Researcher: The target is ADP-ribosylglycohydrolase from Levilactobacillus, possibly just one domain of it: MATPNDDAQTYIRIYAGADGETHVDSNMAPGQTPSAMIIAALALMEHQDGHDLDRADFLQICQTLWDYHQARKDGNPE

The starting antibody Fv, with heavy (HC) and light (LC) chains each numbered sequentially: VH: EVQLQQSGPELVKPGASVKMSCKASGYDLTKYYTHWVKQKPGQGLEWIGYIRQDLGIIKYNEKFKGKATLTSDKSSSTAYMELSSLTSEDSAVYYCARLSGLHYWGQGTLVTVSA VL: DIVMTQSPATLSVTPGDRVSLSCRASQSIIIYLHWYRQKSHESPRLLIKYINALESGIPSRFSGSGSGSDFTLSINSVEPEDVGVYYCQNTVNPPYTFGSGTKLEIK

Structure prediction before any mutation:
């Protein structure tokens, strides 16, 4: 196994491609990327202006977003 | 336990300023966002802005920039709103509120601008 | 600014009726939609947050549905104490705009 690159330039990019689809690109190990994105989202929500986040609100937001995502997965995007 | 107590009604003349208060009990107000909302008689709700002092954050609805000034005081756990250059359009009930966690509203401060 | 449009402006009902109140956003607010009721001479009271989460102490006859830009508050059996004005509010981005309200009356 080659010596890992140092982590000075670890990244996750979220972008709209020329096809109009959302793409995620990263140099992180594939197993680590989803957890890193969730932790980053939590950190952003904790510092979101005008919102006082507590654990109950976070869990409710996640539950509601799960339902929102499932509805879009049926091929009928909102 | 969590309560927001607002100052009493104000009768003021056009062109004057008024400063109203919103005292929090049960928590340190400076560590949370305090929102302000306007309601003219018989009309709907208008969001004015919010303040969170420990982070130095103040945000205004563009409509109220120059009209409303938000401050707060840690030692008394009180948020304040000052309205300047009053006109009859400023006659309303003004609420303070905390919109996340447990949702609490103050009882409102009636401002009447009368010549 | 996101415009929140509520309909109908007034709804006159008989106790026991099932009613639905509409709220539409001028652009997607995803899930960041809350419902309030204001009784005469009182402060607004939060009923539902994030489309469908009932606040503690709110009767189960209240429910919320919708997503994106089209939302509904339902009362499955209206009671006399439900009289008041109902407001929806977006909190996706400032300004955190309210709808114009739906007044619920008993015939």
């Amino acid at each position: 196994m080659a010596t890992p690159n140092d982590d000075a330039q670890t990244y996750i990019r979220i972008y709209a491609g020329a096809d109009g689809e959302t793409h995620v690109d990263s140099n992180m190990a594939p197993g680590q990327t989803p957890s890193a994105m969730i932790i980053a989202a939590l950190a952003l929500m904790e510092h979101q202006d005008g919102h006082d986040l507590d654990r109950a609100d976070f869990l409710q937001i996640c539950q509601t977003l799960w339902d929102y995502h499932q509805a879009r997965k049926d091929g009928n995007p909102e | 336990e969590v309560q927001l107590q607002q100052s009493g009604p104000e009768l003021v003349k056009p062109g004057a300023s008024v400063k109203m208060s919103c005292k929090a009990s049960g928590y340190d107000l400076t560590k949370y966002y305090t929102h302000w909302v306007k309601q003219k008689p018989g009309q709907g709700l208008e969001w004015i802005g919010y303040i969170r002092q420990d982070l130095g954050i103040i945000k205004y609805n563009e409509k109220f920039k120059g009209k409303a000034t938000l401050t707060s005081d840690k030692s008394s756990s009180t948020a304040y709103m000052e309205l300047s250059s009053l006109t009859s359009e400023d006659s309303a009930v003004y609420y303070c509120a905390r919109l996340s966690g447990l949702h609490y509203w103050g009882q409102g401060t009636l401002v009447t601008v009368s010549a | 600014d996101i415009v929140m449009t509520q309909s109908p402006a007034t709804l006159s009902v008989t106790p026991g009726d099932r009613v639905s109140l509409s709220c539409r956003a001028s652009q997607s607010i995803i899930i960041y939609l809350h419902w309030y009721r204001q009784k005469s001479h009182e402060s607004p009271r939060l009923l539902i947050k994030y489309i469908n989460a009932l606040e503690s102490g709110i009767p189960s006859r209240f429910s919320g549905s919708g997503s994106g830009s089209d939302f509904t508050l339902s009362i499955n059996s209206v009671e006399p104490e439900d009289v008041g004005v109902y407001y929806c509010q977006n909190t996706v981005n400032p300004p955190y705009t309210f709808g114009s309200g739906t007044k619920l009356e008993i015939k």

Modeller: All structures here are computed, and the binding verdicts derive from those predicted interfaces rather than from measurement.

Researcher: For the first round, rate LC isoleucine 31 to glutamine as positive, negative or null for affinity.

Modeller: Strongly negative, by prediction. In CDR-L1, Ile31 nestles against Ile61, Thr64, Leu65 and Tyr68, a largely hydrophobic helical face of the target. With glutamine, no reliable binding arrangement emerges. A polar amide is probably costly to bury there.

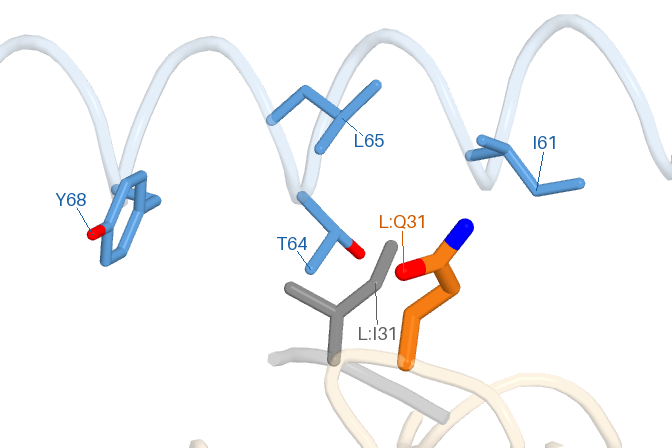
LC isoleucine 31 to glutamine near target Ile61, Thr64, Leu65 and Tyr68, with the old side chain gray, the new one orange and target residues blue. Dashes in these pictures mark polar contacts in a single prediction; the text follows the consensus of the predictions, so the two can differ.

Researcher: Is binding lost with HC tyrosine 33 to phenylalanine plus LC threonine 91 to serine?

Modeller: No, it's predicted to be preserved. Like tyrosine, Phe33 in CDR-H1 lies along the target's Asp49 to Asp52 loop and hydrogen bonds to Asp52 through its backbone. In CDR-L3, Thr91 only grazes target His51, while Ser91 makes a backbone hydrogen bond to it. The pair brings no net gain, so the starting design stays.

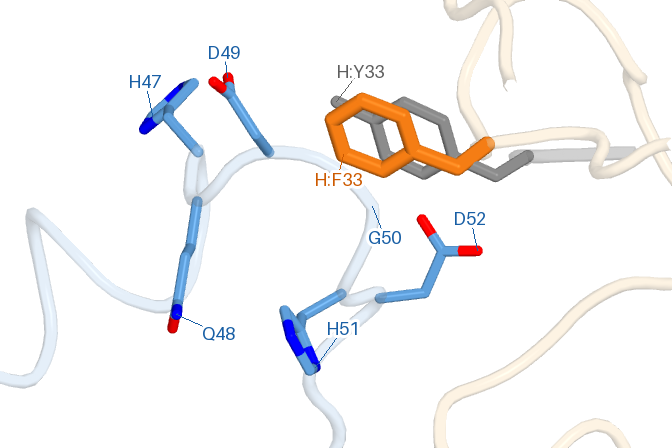
HC tyrosine 33 to phenylalanine beside target residues His47 through Asp52.

Researcher: Would you keep or drop HC tyrosine 32 to glutamate?

Modeller: Drop it; predicted binding suffers. This CDR-H1 tyrosine rests against target Asp52, and the glutamate variant has no dependable placement on the target. Putting one carboxylate beside another is a likely source of repulsion.

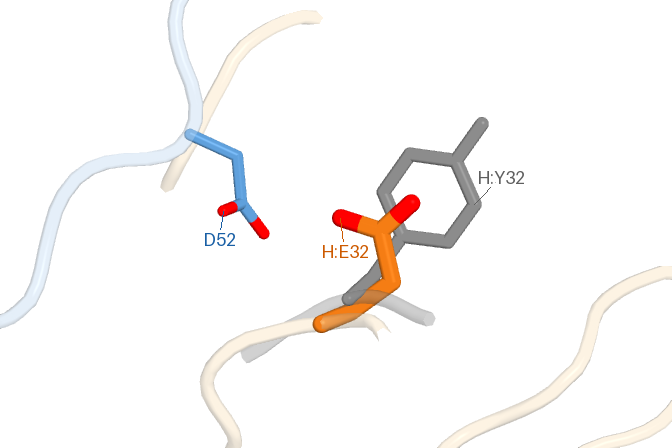
HC tyrosine 32 to glutamate beside target Asp52.

Researcher: How do you rate LC threonine 91 to arginine with LC valine 92 to isoleucine?

Modeller: Positive for affinity, most likely, making this the best design so far. Where threonine skims the target loop, Arg91 leans on His51, bonds to it through its own backbone and hydrogen bonds to the backbone of Gly50. Position 92 trades a faint touch on target Gln48 for one on His51. LC Tyr32 also gains contact with target Ile61, and LC Tyr50 with Asp57. Arginine's reach and charge plausibly suit this acidic loop, but the credit belongs to the pair, and both carry forward.

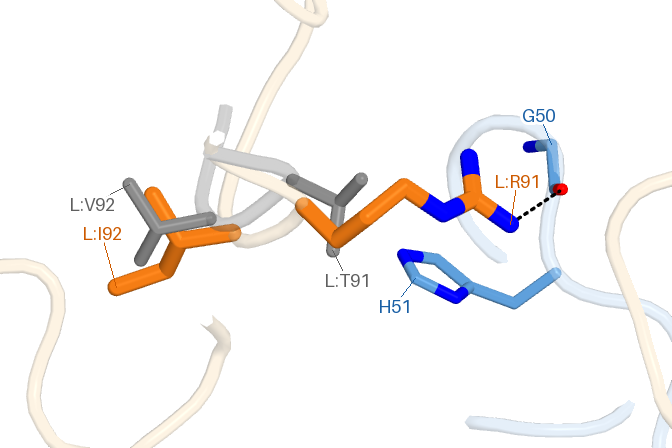
LC threonine 91 to arginine and valine 92 to isoleucine near target Gly50 and His51.

Researcher: Is binding lost with LC isoleucine 30 to leucine?

Modeller: Yes, it's expected to decline. Ile30 in CDR-L1 sits against target Tyr68, whereas leucine finds no lasting contact. LC Ile31 loses Tyr68 too, and LC Tyr32 loses target Ile61. New hydrogen bonds, from HC Ser100 to target Asp52 and LC Asn52 to target Thr64, don't compensate. Leucine branches farther from the backbone, which may spoil the fit.

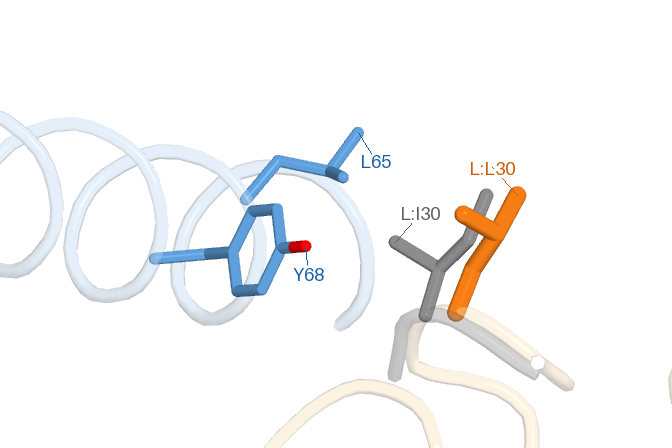
LC isoleucine 30 to leucine near target Leu65 and Tyr68.

Researcher: Keep or drop HC serine 100 to aspartate?

Modeller: Drop it; modelled binding falls sharply. Ser100 in CDR-H3 tucks against target Asp52 and hydrogen bonds to its backbone. Aspartate holds no stable contact. HC Tyr33 also loses its bond to Asp52, and LC Arg91 its Gly50 bond and snug fit against His51. A negative charge on such a short side chain probably cannot avoid the target's nearby aspartates.

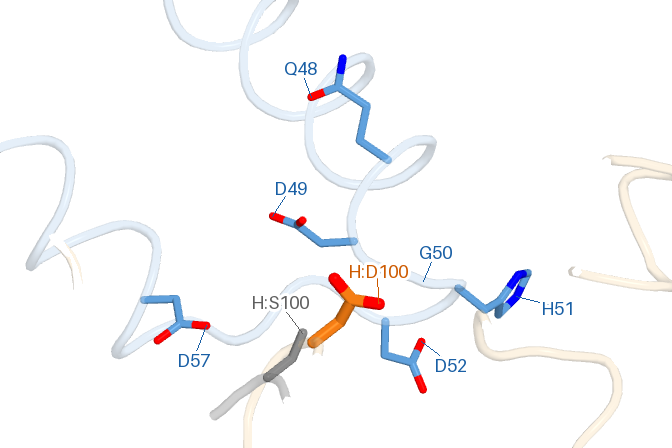
HC serine 100 to aspartate near target Gln48 through Asp52, and Asp57.

Researcher: Rate HC serine 100 to glutamate together with LC proline 94 to glycine.

Modeller: Null for affinity, most likely, so neither is adopted. Glu100 gives up serine's bond to the target backbone but touches His51 and Asp52 and hydrogen bonds to His51, despite lying near the like-charged Asp57. Neither residue at 94, in CDR-L3, steadily engages the target. HC Lys59 gains a salt bridge to target Asp49, and LC Tyr96 settles against His51. Glutamate's extra length may let it find a partner that aspartate cannot, though the glycine could also contribute.

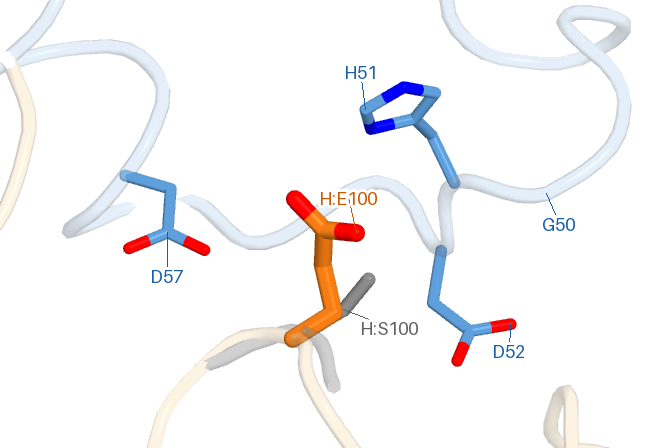
HC serine 100 to glutamate near target Gly50, His51, Asp52 and Asp57.

Researcher: Is binding lost with HC tyrosine 32 to isoleucine?

Modeller: No, it's predicted to improve, and Ile32 joins the best design so far. Isoleucine rests against target Asp52 just as tyrosine does. Meanwhile HC Tyr50 and LC Tyr96 lose hydrogen bonds to the target loop's backbone, and LC Arg91 eases away from His51, so the contacts don't explain the gain. Given the glutamate result, a compact, uncharged side chain may simply suit this spot.

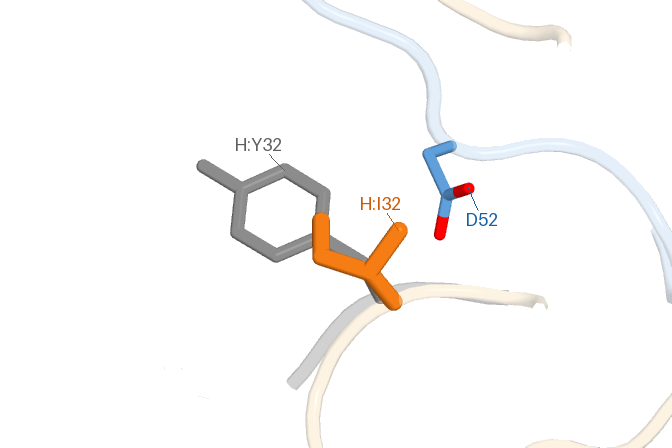
HC tyrosine 32 to isoleucine beside target Asp52.

Researcher: Would you keep LC isoleucine 30 to valine or drop it?

Modeller: Either way; predicted binding doesn't shift, and isoleucine stays. Valine maintains the contact with target Tyr68. It shares isoleucine's branch at the beta carbon, which leucine lacks, suggesting that shape matters more than size here.

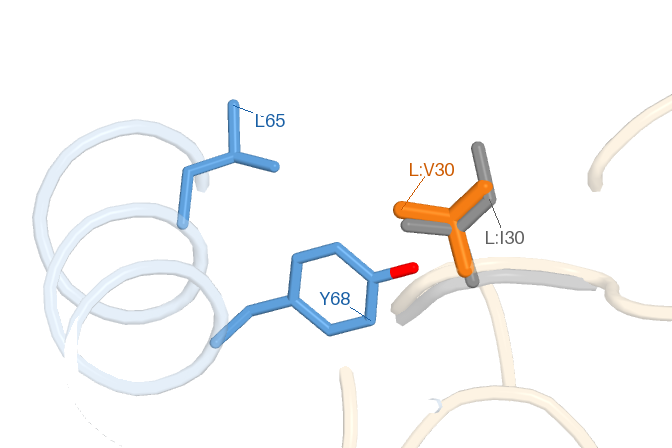
LC isoleucine 30 to valine near target Leu65 and Tyr68.

Researcher: Rate HC tyrosine 33 to isoleucine combined with LC isoleucine 31 to valine.

Modeller: Negative for affinity, most likely. Tyr33 spans the target loop from Asp49 to Asp52, with hydrogen bonds to Gly50 and Asp52, while Ile33 touches only Gly50. Val31 retains target Thr64, Leu65 and Tyr68 but falls short of Ile61. HC Tyr50 and Ile57 also part from target Asp49, and LC Tyr96 loses its bond to His51. Both mutations shrink a well-buried side chain, so either could be responsible.

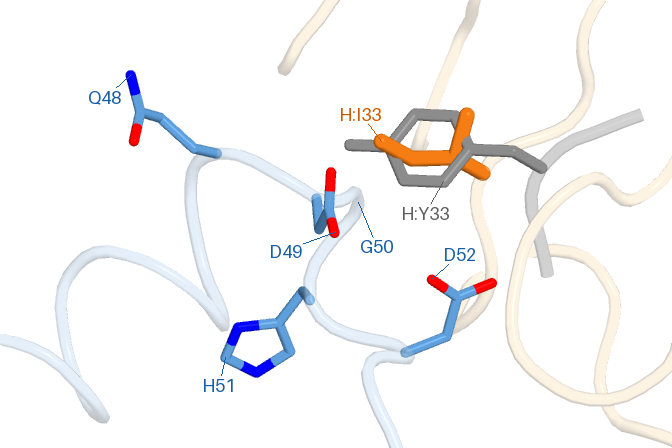
HC tyrosine 33 to isoleucine beside target residues Gln48 through Asp52.

Researcher: Is binding lost with LC serine 28 to histidine?

Modeller: No, it's expected to hold about level. Ser28 in CDR-L1 has no regular partner on the target, while histidine reaches Tyr68, lying against it and forming a hydrogen bond. However, LC Tyr32 loses target Ile61. The two effects may cancel, and serine remains.

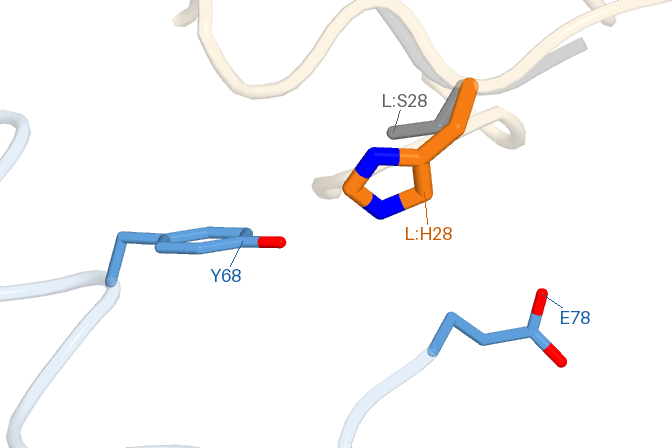
LC serine 28 to histidine near target Tyr68 and Glu78.

Researcher: Keep or drop HC tyrosine 50 to histidine?

Modeller: Keep it; predicted binding improves, so this becomes the best design so far. His50 in CDR-H2 preserves tyrosine's contact with target Asp49 and Gly50 and adds a hydrogen bond to the Gly50 backbone. HC His35 now touches and bonds to Gly50 too, and LC Arg91 returns to His51, although HC Tyr33 loses its Gly50 bond and HC Ile57 leaves Asp49. The smaller polar ring may let the target loop seat more closely.

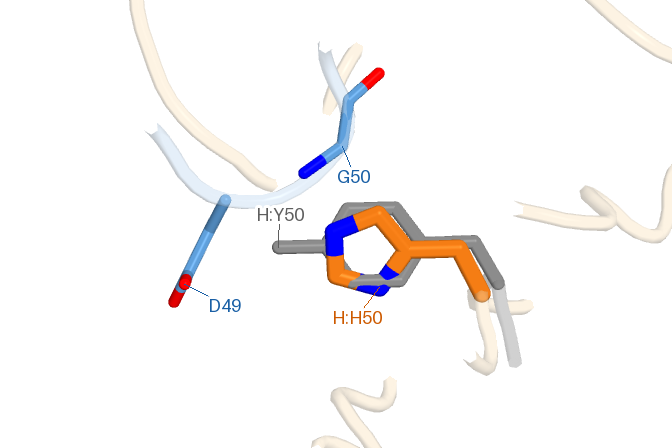
HC tyrosine 50 to histidine beside target Asp49 and Gly50.

Researcher: How do you rate LC isoleucine 31 to tryptophan?

Modeller: Strongly negative for predicted affinity. Isoleucine's fit against target Ile61, Thr64, Leu65 and Tyr68 gives way to a complex that can't be modelled with confidence. Tryptophan is hydrophobic but probably too bulky. Taken with glutamine, this suggests the site selects for both size and nonpolar character.

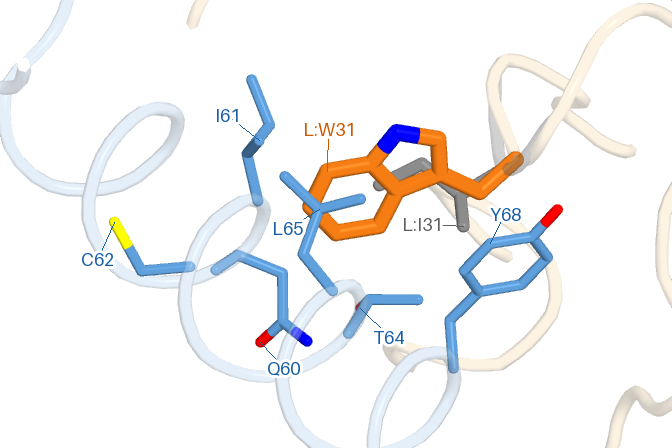
LC isoleucine 31 to tryptophan, overlaid on the earlier design's pose, near target Gln60, Ile61, Cys62, Thr64, Leu65 and Tyr68.

Researcher: Is binding lost with LC tyrosine 96 to asparagine?

Modeller: Yes, it declines in the prediction. Tyr96 in CDR-L3 hydrogen bonds to target His51 and the backbone of Asp49. Asparagine makes no persistent contact, and HC His50 loses its bond to target Gly50. Although asparagine can form hydrogen bonds, it is probably too short to reach the loop.

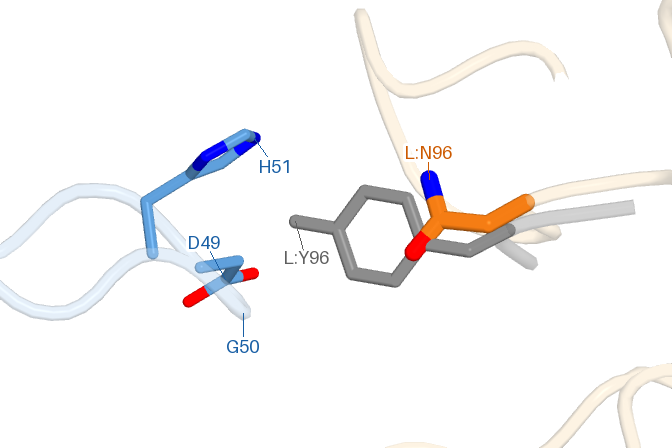
LC tyrosine 96 to asparagine near target Asp49, Gly50 and His51.

Researcher: Would you keep or drop HC tyrosine 33 to phenylalanine paired with LC tyrosine 96 to tryptophan?

Modeller: Either way; modelled binding hardly moves, so both tyrosines stay. Phe33 reproduces tyrosine's contacts, while Trp96 replaces hydrogen bonds with packing against target Gly50 and His51. HC His35 lets go of Gly50, and HC His50 switches its bond from Gly50 to Asp49. HC Leu55 gains contact with target His47, and HC Lys59 with Asp49. A large ring at 96 seems able to make up for the missing bonds.

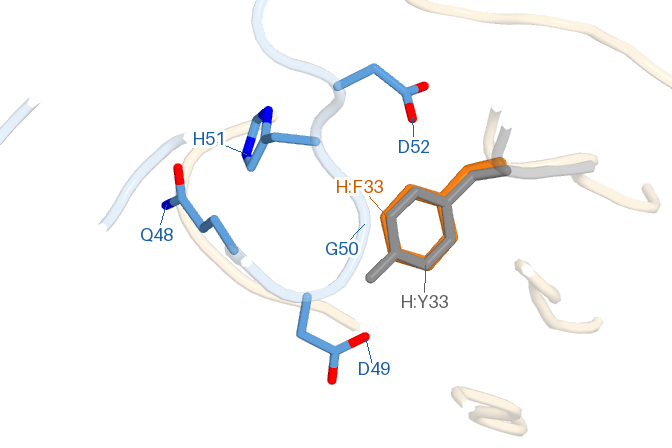
HC tyrosine 33 to phenylalanine near target residues Gln48 through Asp52.

Researcher: And how do you rate HC tyrosine 33 to phenylalanine alone?

Modeller: Null for affinity, most likely, and tyrosine is retained. Phenylalanine covers the same target stretch, Asp49 to Asp52, and keeps the backbone hydrogen bond to Asp52. With the mutation isolated, the hydroxyl appears dispensable.

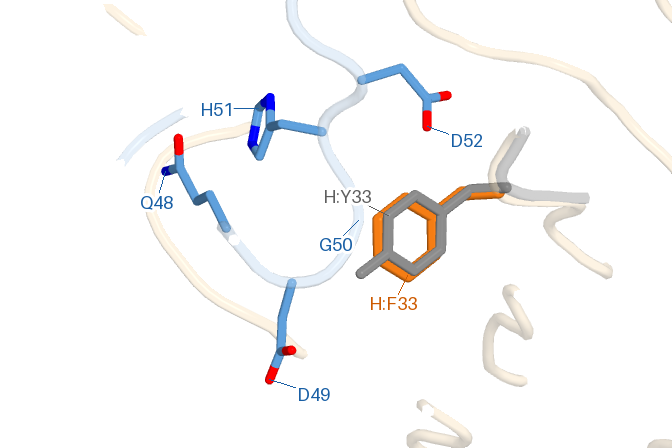
HC tyrosine 33 to phenylalanine on its own, beside target residues Gln48 through Asp52.

Researcher: Which design is best overall?

Modeller: The one combining LC Arg91 and Ile92 with HC Ile32 and His50. It has a confidently modelled interface and is predicted to bind far better than the start: VH: EVQLQQSGPELVKPGASVKMSCKASGYDLTKIYTHWVKQKPGQGLEWIGHIRQDLGIIKYNEKFKGKATLTSDKSSSTAYMELSSLTSEDSAVYYCARLSGLHYWGQGTLVTVSA VL: DIVMTQSPATLSVTPGDRVSLSCRASQSIIIYLHWYRQKSHESPRLLIKYINALESGIPSRFSGSGSGSDFTLSINSVEPEDVGVYYCQNRINPPYTFGSGTKLEIK

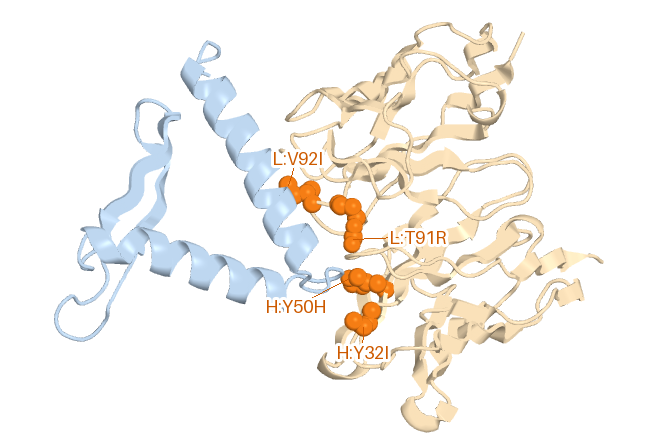
The final complex, with the target pale blue, the binder pale orange and side chains that differ from the start as orange spheres.

Researcher: What does this target want from a binder?

Modeller: The predictions favor gripping two surfaces together. Around the target's acidic Asp49 to Asp52 loop, they favor aromatic rings at HC 33 and LC 96, compact nonpolar isoleucine at HC 32, and hydrogen bonds to the loop's backbone from HC His35, His50 and Ser100 and from LC Arg91, which comes paired with Ile92. Positive charges meet the target's aspartates: HC Arg52 with Asp52, HC Lys59 with Asp49 and LC Lys49 with Asp57, though no round varies these.

On the target helix, they favor closely fitted hydrophobic side chains: isoleucine at LC 31 and isoleucine or valine at LC 30, with LC Tyr32 and Tyr50 alongside. They argue against glutamate at HC 32, aspartate at HC 100, polar or oversized residues at LC 31, leucine at LC 30 and a short side chain at LC 96.